User: Which surface of the ribonuclease P protein component from Bacteroidota does this 66-residue minibinder cover?

Target: MDCKFSKAERLHSKKLIKELFDKGSSFFLYPFKVLYLDDSRVINNQLLVSVSKRKLKNATDRNYIKRRVKEAYRLNKHLLPATQESKKLIALIYVSKDLMGFHDIQPKVIKILKKLPVAKPSQE

Starting binder: SLTAIFRRLVAIAERRGLDVDTEDFDNPGASDASRRKVISRFLEVLENEDQLDEDDLNGEDDDENQ

Structure prediction before any mutation:
């Protein structure tokens, strides 16, 4: 399966990032703090990956985690609900001191993607 | 007890507005060692506020006006 993670799927807009953090719902599923927000204005699901500097102080380690998390998302983003026109803004924030391998990260990302709710049509 | 410690940690997280997945602790097959690991991981999350990389959060301006 072609599991591309394009520029349009990366959450880069300062405005949208602010809205996600201000208005988004959140939950904790180790090793991630997860934020999500449904948004009808975007045409793609968009992902932000970040790693706690307090937990992993070495920038090389943080980048290594970011790459593994992005790869897990790329391979499994098809699990996101796609039956509605609304798309999700998602933040995956890694908050562990452990430098987890891909085989430990991927199952957690899968569980998170399956946990995200299907958006209902606008508050009928 | 491990359960009492875990429930107190969950309560602290919930007061901070963080919903917590408890499945790893509440798993009927979980050993005491497994539960201690869950508690330790949770304490790491709660000890300090997270400090996120500004480069990840700054994004790009939609119109590039600064």
């Amino acid at each position: 399966m072609d599991c591309k993670f394009s520029k349009a799927e990366r959450l880069h807009s300062k405005k949208l990032i602010k809205e996600l953090f201000d208005k988004g719902s959140s939950f904790f599923l180790y090793p991630f703090k997860v934020l999500y927000l449904d948004d009808s204005r975007v045409i793609n699901n968009q992902l932000l990956v970040s790693v706690s500097k307090r937990k992993l102080k070495n920038a090389t380690d943080r980048n290594y985690i970011k790459r593994r998390v992005k790869e897990a998302y790329r391979l499994n983003k098809h699990l996101l609900p796609a039956t509605q026109e609304s798309k999700k803004l998602i933040a995956l924030i890694y908050v562990s001191k452990d430098l987890m391998g891909f085989h430990d990260i991927q199952p957690k990302v899968i569980k998170i993607l399956k946990k995200l709710p299907v958006a209902k049509p606008s508050q009928e | 007890s491990l359960t009492a410690i875990f429930r107190r940690l969950v309560a602290i997280a919930e007061r901070r507005g963080l919903d917590v997945d408890t499945e790893d602790f509440d798993n009927p097959g979980a050993s005491d060692a497994s539960r201690r690991k869950v508690i330790s991981r949770f304490l790491e999350v709660l000890e300090n506020e997270d400090q996120l990389d500004e480069d990840d959060l700054n994004g790009e301006d939609d119109d590039e006006n600064q």

Model: The modelled site spans strands bearing the target's Phe27, Phe28 and Ile93, along with neighbouring loops and helices rich in lysine. All structures and outcomes here are computed predictions, with no binding measurements behind them. The starting binder has no reliable placement on the target. It is the first reference, meaning the best design so far, on which each variant is built.

User: What does the replacement Val38Ile do to binding?

Model: Predicted binding becomes stronger, and this variant becomes the reference. The binder now settles into place, yet Ile38, in its third helix, makes no steady target contact, so contacts do not explain the gain.

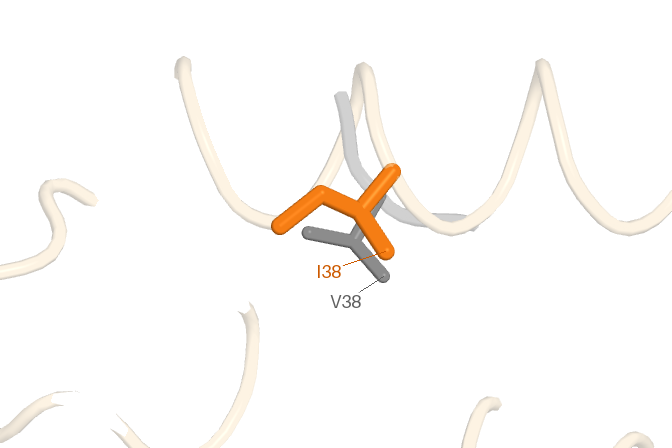
Val38Ile, with no target residue near enough to draw; close-ups show old side chains in gray, new ones in orange and target residues in blue. Only one of the repeated predictions is pictured each time, with dashes for its possible hydrogen bonds; the text goes by what most predictions agree on, which may be fewer bonds.

User: How does Asn58Trp+Asn65Tyr affect recognition of the target?

Model: Predicted recognition suffers badly. Asn58, in the binder's fourth helix, only grazes target His12 and Lys14, and binder loop residue Asn65 has no steady partner. With both aromatics the binder loses its defined position, though neither can be blamed alone.

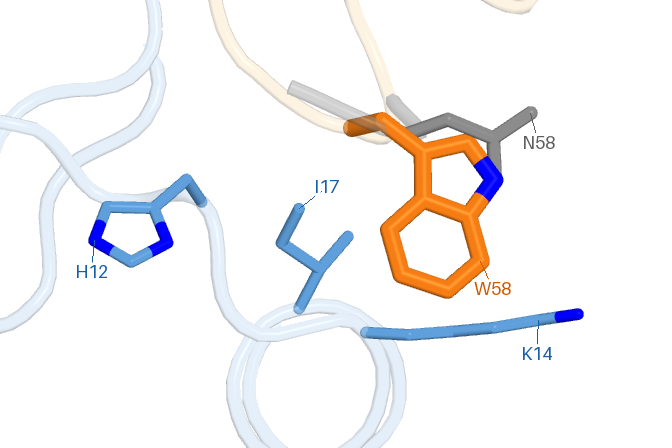
Asn58Trp beside target His12, Lys14 and Ile17.

User: Is Glu64Trp a gain, a loss or a wash?

Model: A predicted wash. This binder loop position goes from no lasting contact to resting against target Phe5, Arg10 and Lys70, so extra contact need not mean a better design.

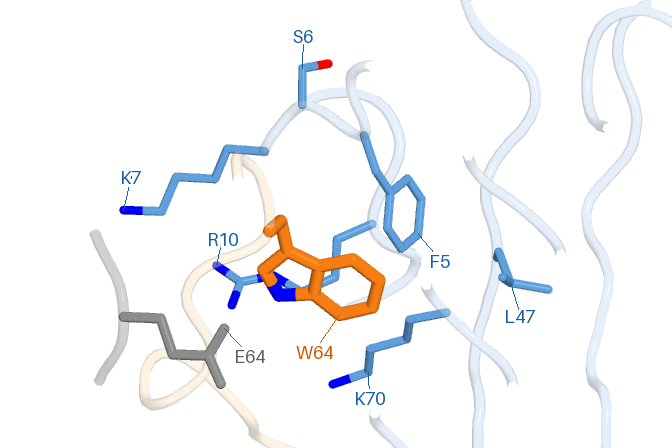
Glu64Trp near target Phe5, Arg10 and Lys70, with the old binder overlaid on the new pose.

User: Would Gln51Asp be worth keeping?

Model: Not especially; modelled binding barely changes. Either loop residue hydrogen-bonds to target Lys53 backbone to backbone, which needs no particular side chain. New contacts elsewhere, with target Lys111 and Val95, bring no clear benefit.

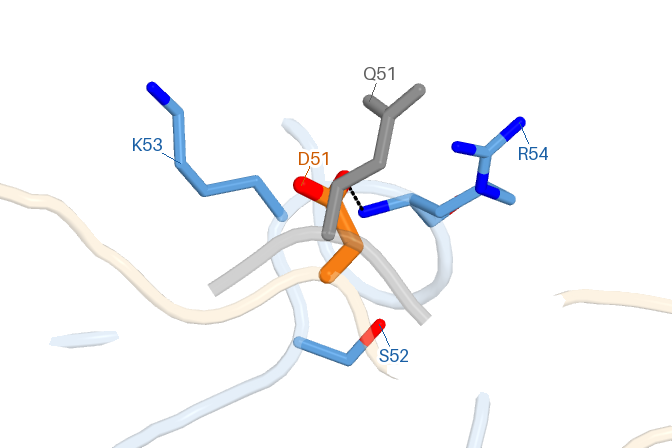
Gln51Asp beside target Ser52, Lys53 and Arg54.

User: How does Asp50Lys compare with the reference?

Model: It is predicted to bind far worse. The binder's loop aspartate forms salt bridges with target Lys33 and Lys55, hydrogen-bonds to Ser52 and touches Val95. Lysine leaves no reliable placement, perhaps because this reference depends on those charge pairs.

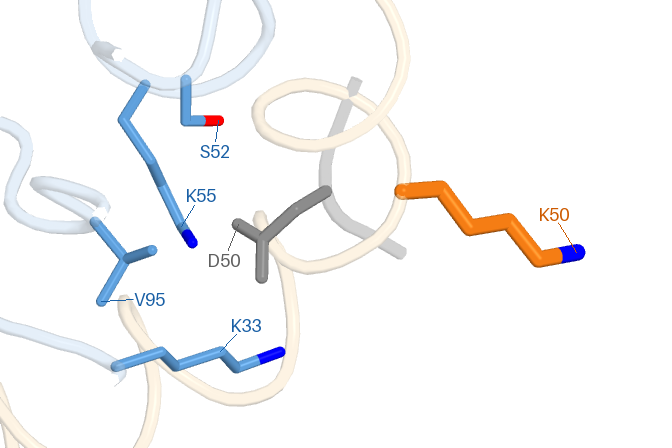
Asp50Lys overlaid on the earlier pose, with target Lys33, Ser52, Lys55 and Val95.

User: What consequence does Leu52Asp have?

Model: Computed binding becomes much weaker. The binder's loop leucine lies against target Phe21 and Ile93, whereas the aspartate variant finds no settled position. A charged group probably suits this greasy patch poorly.

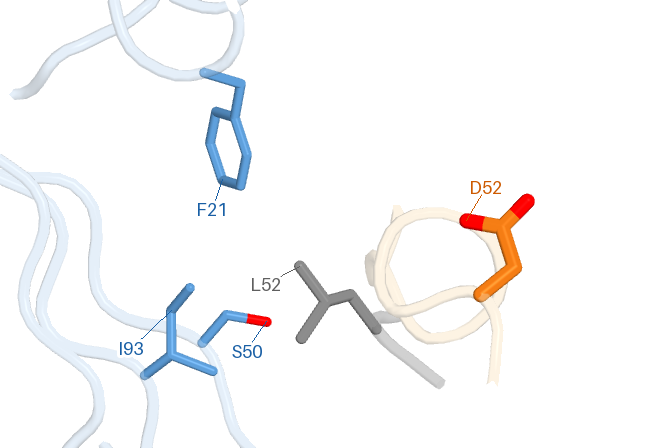
Leu52Asp overlaid on the earlier pose, with target Phe21, Ser50 and Ile93.

User: What happens to recognition with Leu18Met+Phe42Leu?

Model: Predicted recognition improves greatly, and both replacements join Val38Ile in the reference. At binder loop position 18, leucine touches target Phe27 and Phe28, while methionine also reaches Ser26 and Lys33. Position 42, in the third helix, keeps its contact with target Phe28.

Elsewhere, binder Asp19 gains a backbone hydrogen bond to target Ser26, binder Glu44 a salt bridge to Lys55, and binder Val45 a contact with Lys33. Flexible methionine may fit the strand surface better, but neither replacement is tested alone.

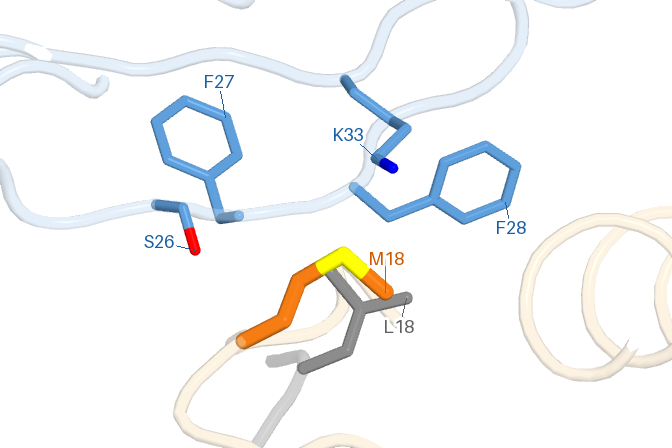
Leu18Met with target Ser26, Phe27, Phe28 and Lys33.

User: Gain, loss or wash for Leu42Ile+Asp61Leu?

Model: A predicted loss. Binder position 42 still meets target Phe28, but loop position 61 gives up its salt bridge to target Lys14. The cause could be that missing pair, isoleucine's different branching within a helix, or both.

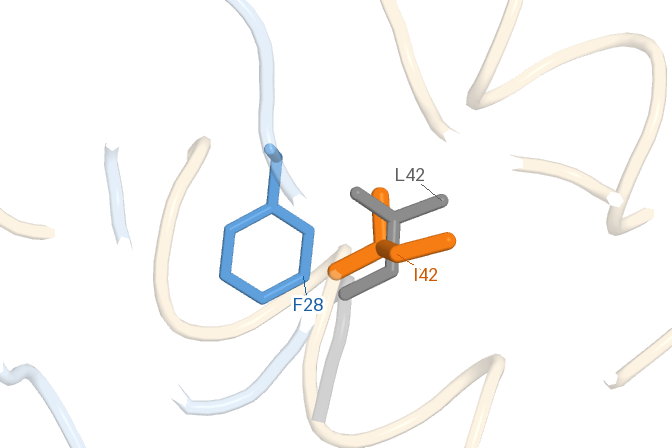
Leu42Ile beside target Phe28.

User: Is Asp21Gln worth adopting?

Model: No, expected binding declines sharply. The binder's loop residue Asp21 shares a backbone hydrogen bond with target Phe28, touches Leu29 and forms salt bridges with Lys111 and Lys115. With neutral glutamine the binder cannot be placed reliably, suggesting that the charge matters.

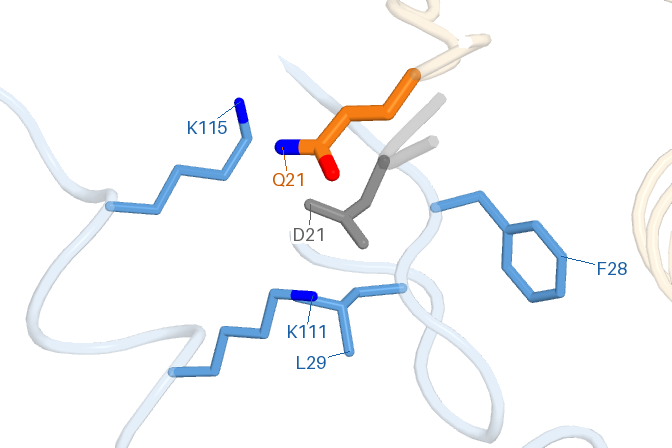
Asp21Gln with target Phe28, Leu29, Lys111 and Lys115.

User: How does Asp50Lys+Asp61Glu stand against the reference?

Model: It is predicted to bind comparably and is not kept. Both binder positions lose their salt bridges, to target Lys33 and Lys55 and to Lys14 respectively, while other contacts rearrange. Asp50Lys is tolerated this time, possibly because the present reference is better anchored elsewhere, although Asp61Glu could also contribute.

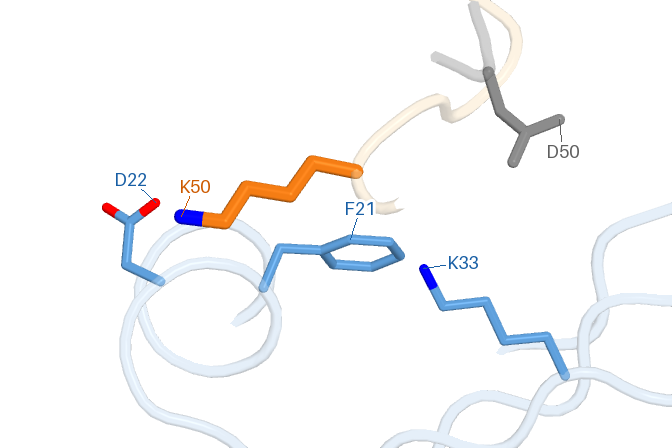
Asp50Lys near target Phe21, Asp22 and Lys33, with the old binder overlaid on the new pose.

User: What does Met18Tyr+Asn58Glu do to binding?

Model: Binding is predicted to become much weaker. Binder Met18 fits against the target's strands and Asn58 brushes target His12 and Lys14, but the variant has no dependable placement. A rigid ring may fit poorly at position 18, though the two effects cannot be separated.

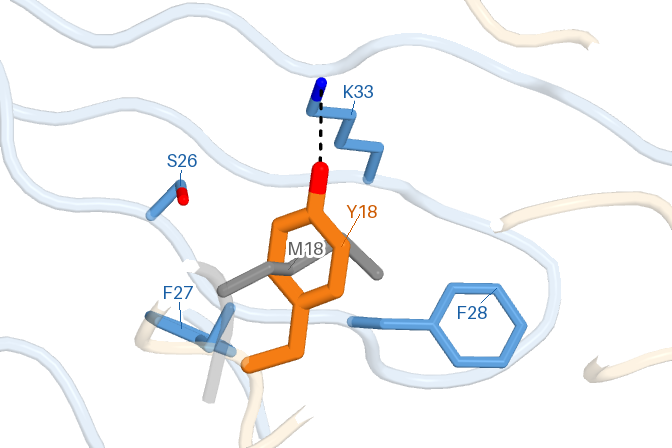
Met18Tyr with target Ser26, Phe27, Phe28 and Lys33.

User: How does recognition respond to Asp21Asn?

Model: It suffers greatly in the prediction. Asparagine preserves the backbone bond to target Phe28 and the contact with Leu29, but loses the salt bridges to Lys111 and Lys115. Since it is nearly aspartate's shape, the missing negative charge is the likely cause.

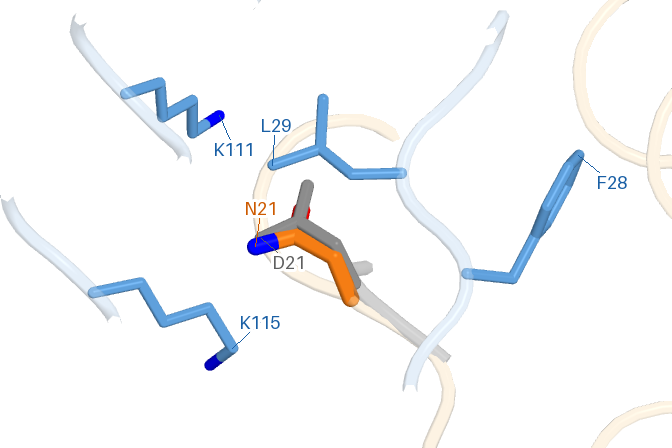
Asp21Asn with target Phe28, Leu29, Lys111 and Lys115.

User: And Met18His: gain, loss or wash?

Model: A large predicted loss. Methionine's contacts with target Ser26, Phe27, Phe28 and Lys33 give way to an uncertain placement. A polar ring probably cannot stand in for a pliable hydrophobic chain here.

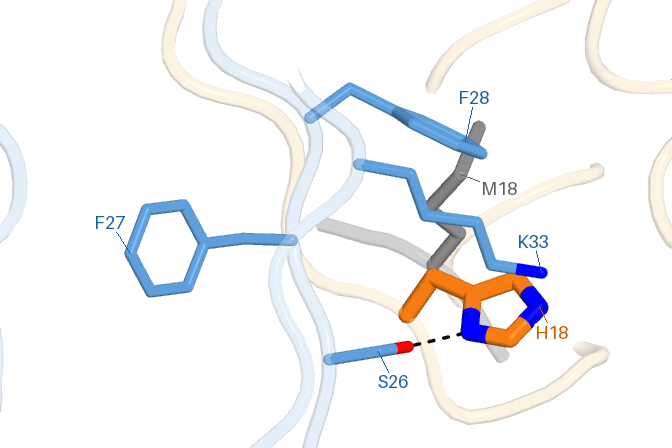
Met18His with target Ser26, Phe27, Phe28 and Lys33.

User: Would Asp50His+Asp56Ala be worth carrying forward?

Model: Not especially; computed binding hardly moves. Binder position 50 loses its salt bridges, and position 56, in the fourth helix, trades a hydrogen bond to target Ser50 and a salt bridge to Lys66 for contact with Phe21. The binder shifts, and new contacts, including its Glu49 pairing with target Lys33, may compensate.

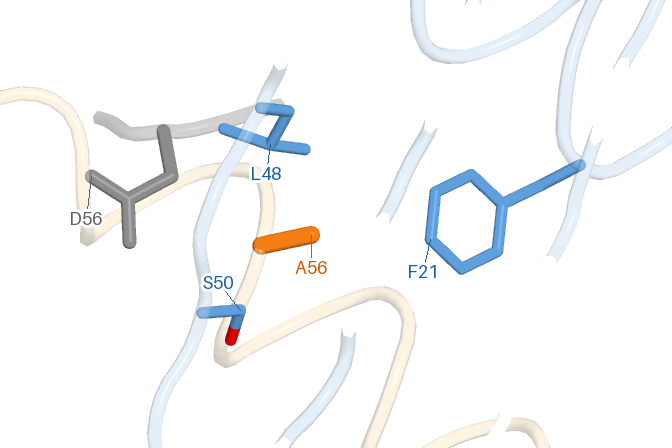
Asp56Ala near target Phe21, Leu48 and Ser50, with the old binder overlaid on the new pose.

User: With Asp19Pro, how does the binder compare with the reference?

Model: It is predicted to bind better and becomes the reference. This loop position keeps its contact with target Phe27 and its backbone bond to Phe28, but loses the one to Ser26, consistent with proline lacking an amide hydrogen. Contacts alone do not explain the gain; proline may stiffen the loop in a suitable shape.

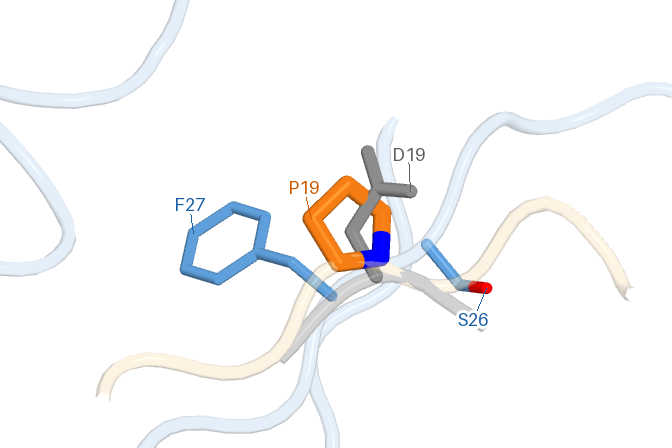
Asp19Pro beside target Ser26 and Phe27.

User: What consequence does Asp55Asn have for binding?

Model: Essentially none is predicted. In the binder's fourth helix, aspartate has no steady partner and asparagine merely skims target Lys53, so this charge seems to matter little.

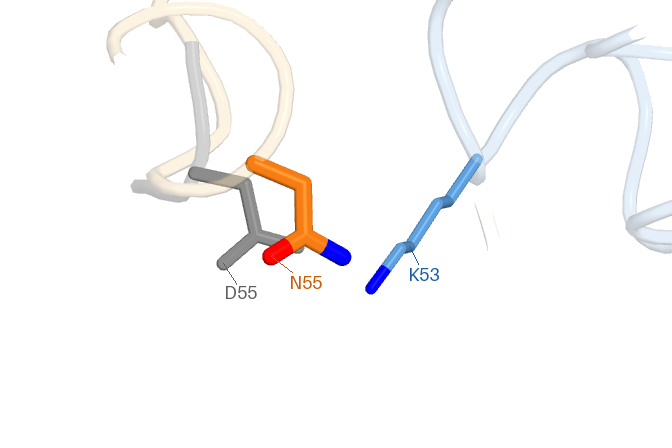
Asp55Asn beside target Lys53.

User: Does Leu57Met alter recognition?

Model: Modelled recognition looks much the same. Leucine, also in the fourth helix, scarcely reaches target Ile17. Methionine lies against both Ile17 and Phe21 as the binder shifts, without a clear advantage.

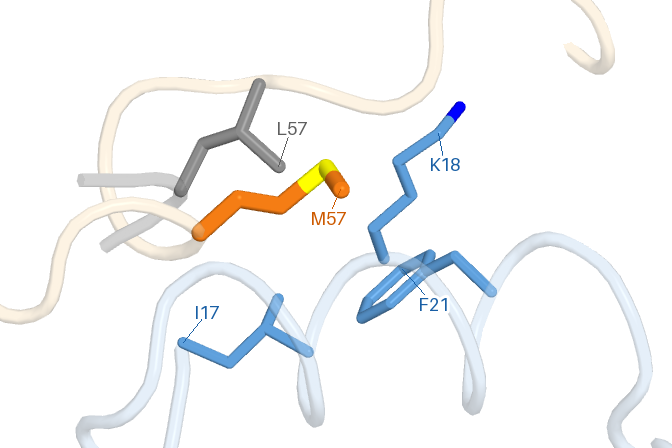
Leu57Met with target Ile17, Lys18 and Phe21.

User: Which design ranks best overall?

Model: The one carrying Leu18Met+Asp19Pro+Val38Ile+Phe42Leu. It is predicted to bind far better than the start, with a confidently modelled interface.

Its sequence: SLTAIFRRLVAIAERRGMPVDTEDFDNPGASDASRRKIISRLLEVLENEDQLDEDDLNGEDDDENQ

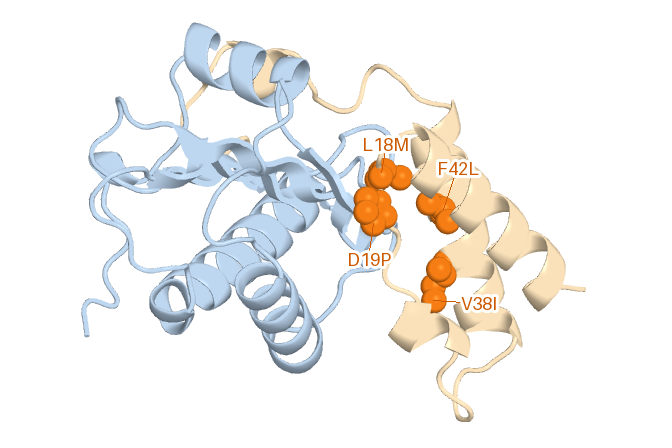
The whole final complex, with the target pale blue, the binder pale orange and side chains that differ from the start as orange spheres.

User: What does this target want from a binder?

Model: The predictions favor hydrophobic contact on the target's strands, bordered by acidic side chains facing its lysines. One binder loop supplies both: flexible Met18, Pro19 and Val20 cover target Phe27 and Phe28, with backbone hydrogen bonds to Phe28, while binder Asp21 pairs with target Lys111 and Lys115. Binder Leu42 and Val45 also meet target Phe28, and binder Leu52 covers target Phe21, Leu48 and Ile93. Isoleucine is favored at binder position 38, which touches target Tyr30 in the final model.

The predictions argue against neutralising binder Asp21, putting a ring at position 18 or making position 52 acidic. The binder's salt bridges at positions 50, 56 and 61 look more negotiable, depending on the rest of the design, and added contact at positions 57 and 64 brings no predicted benefit.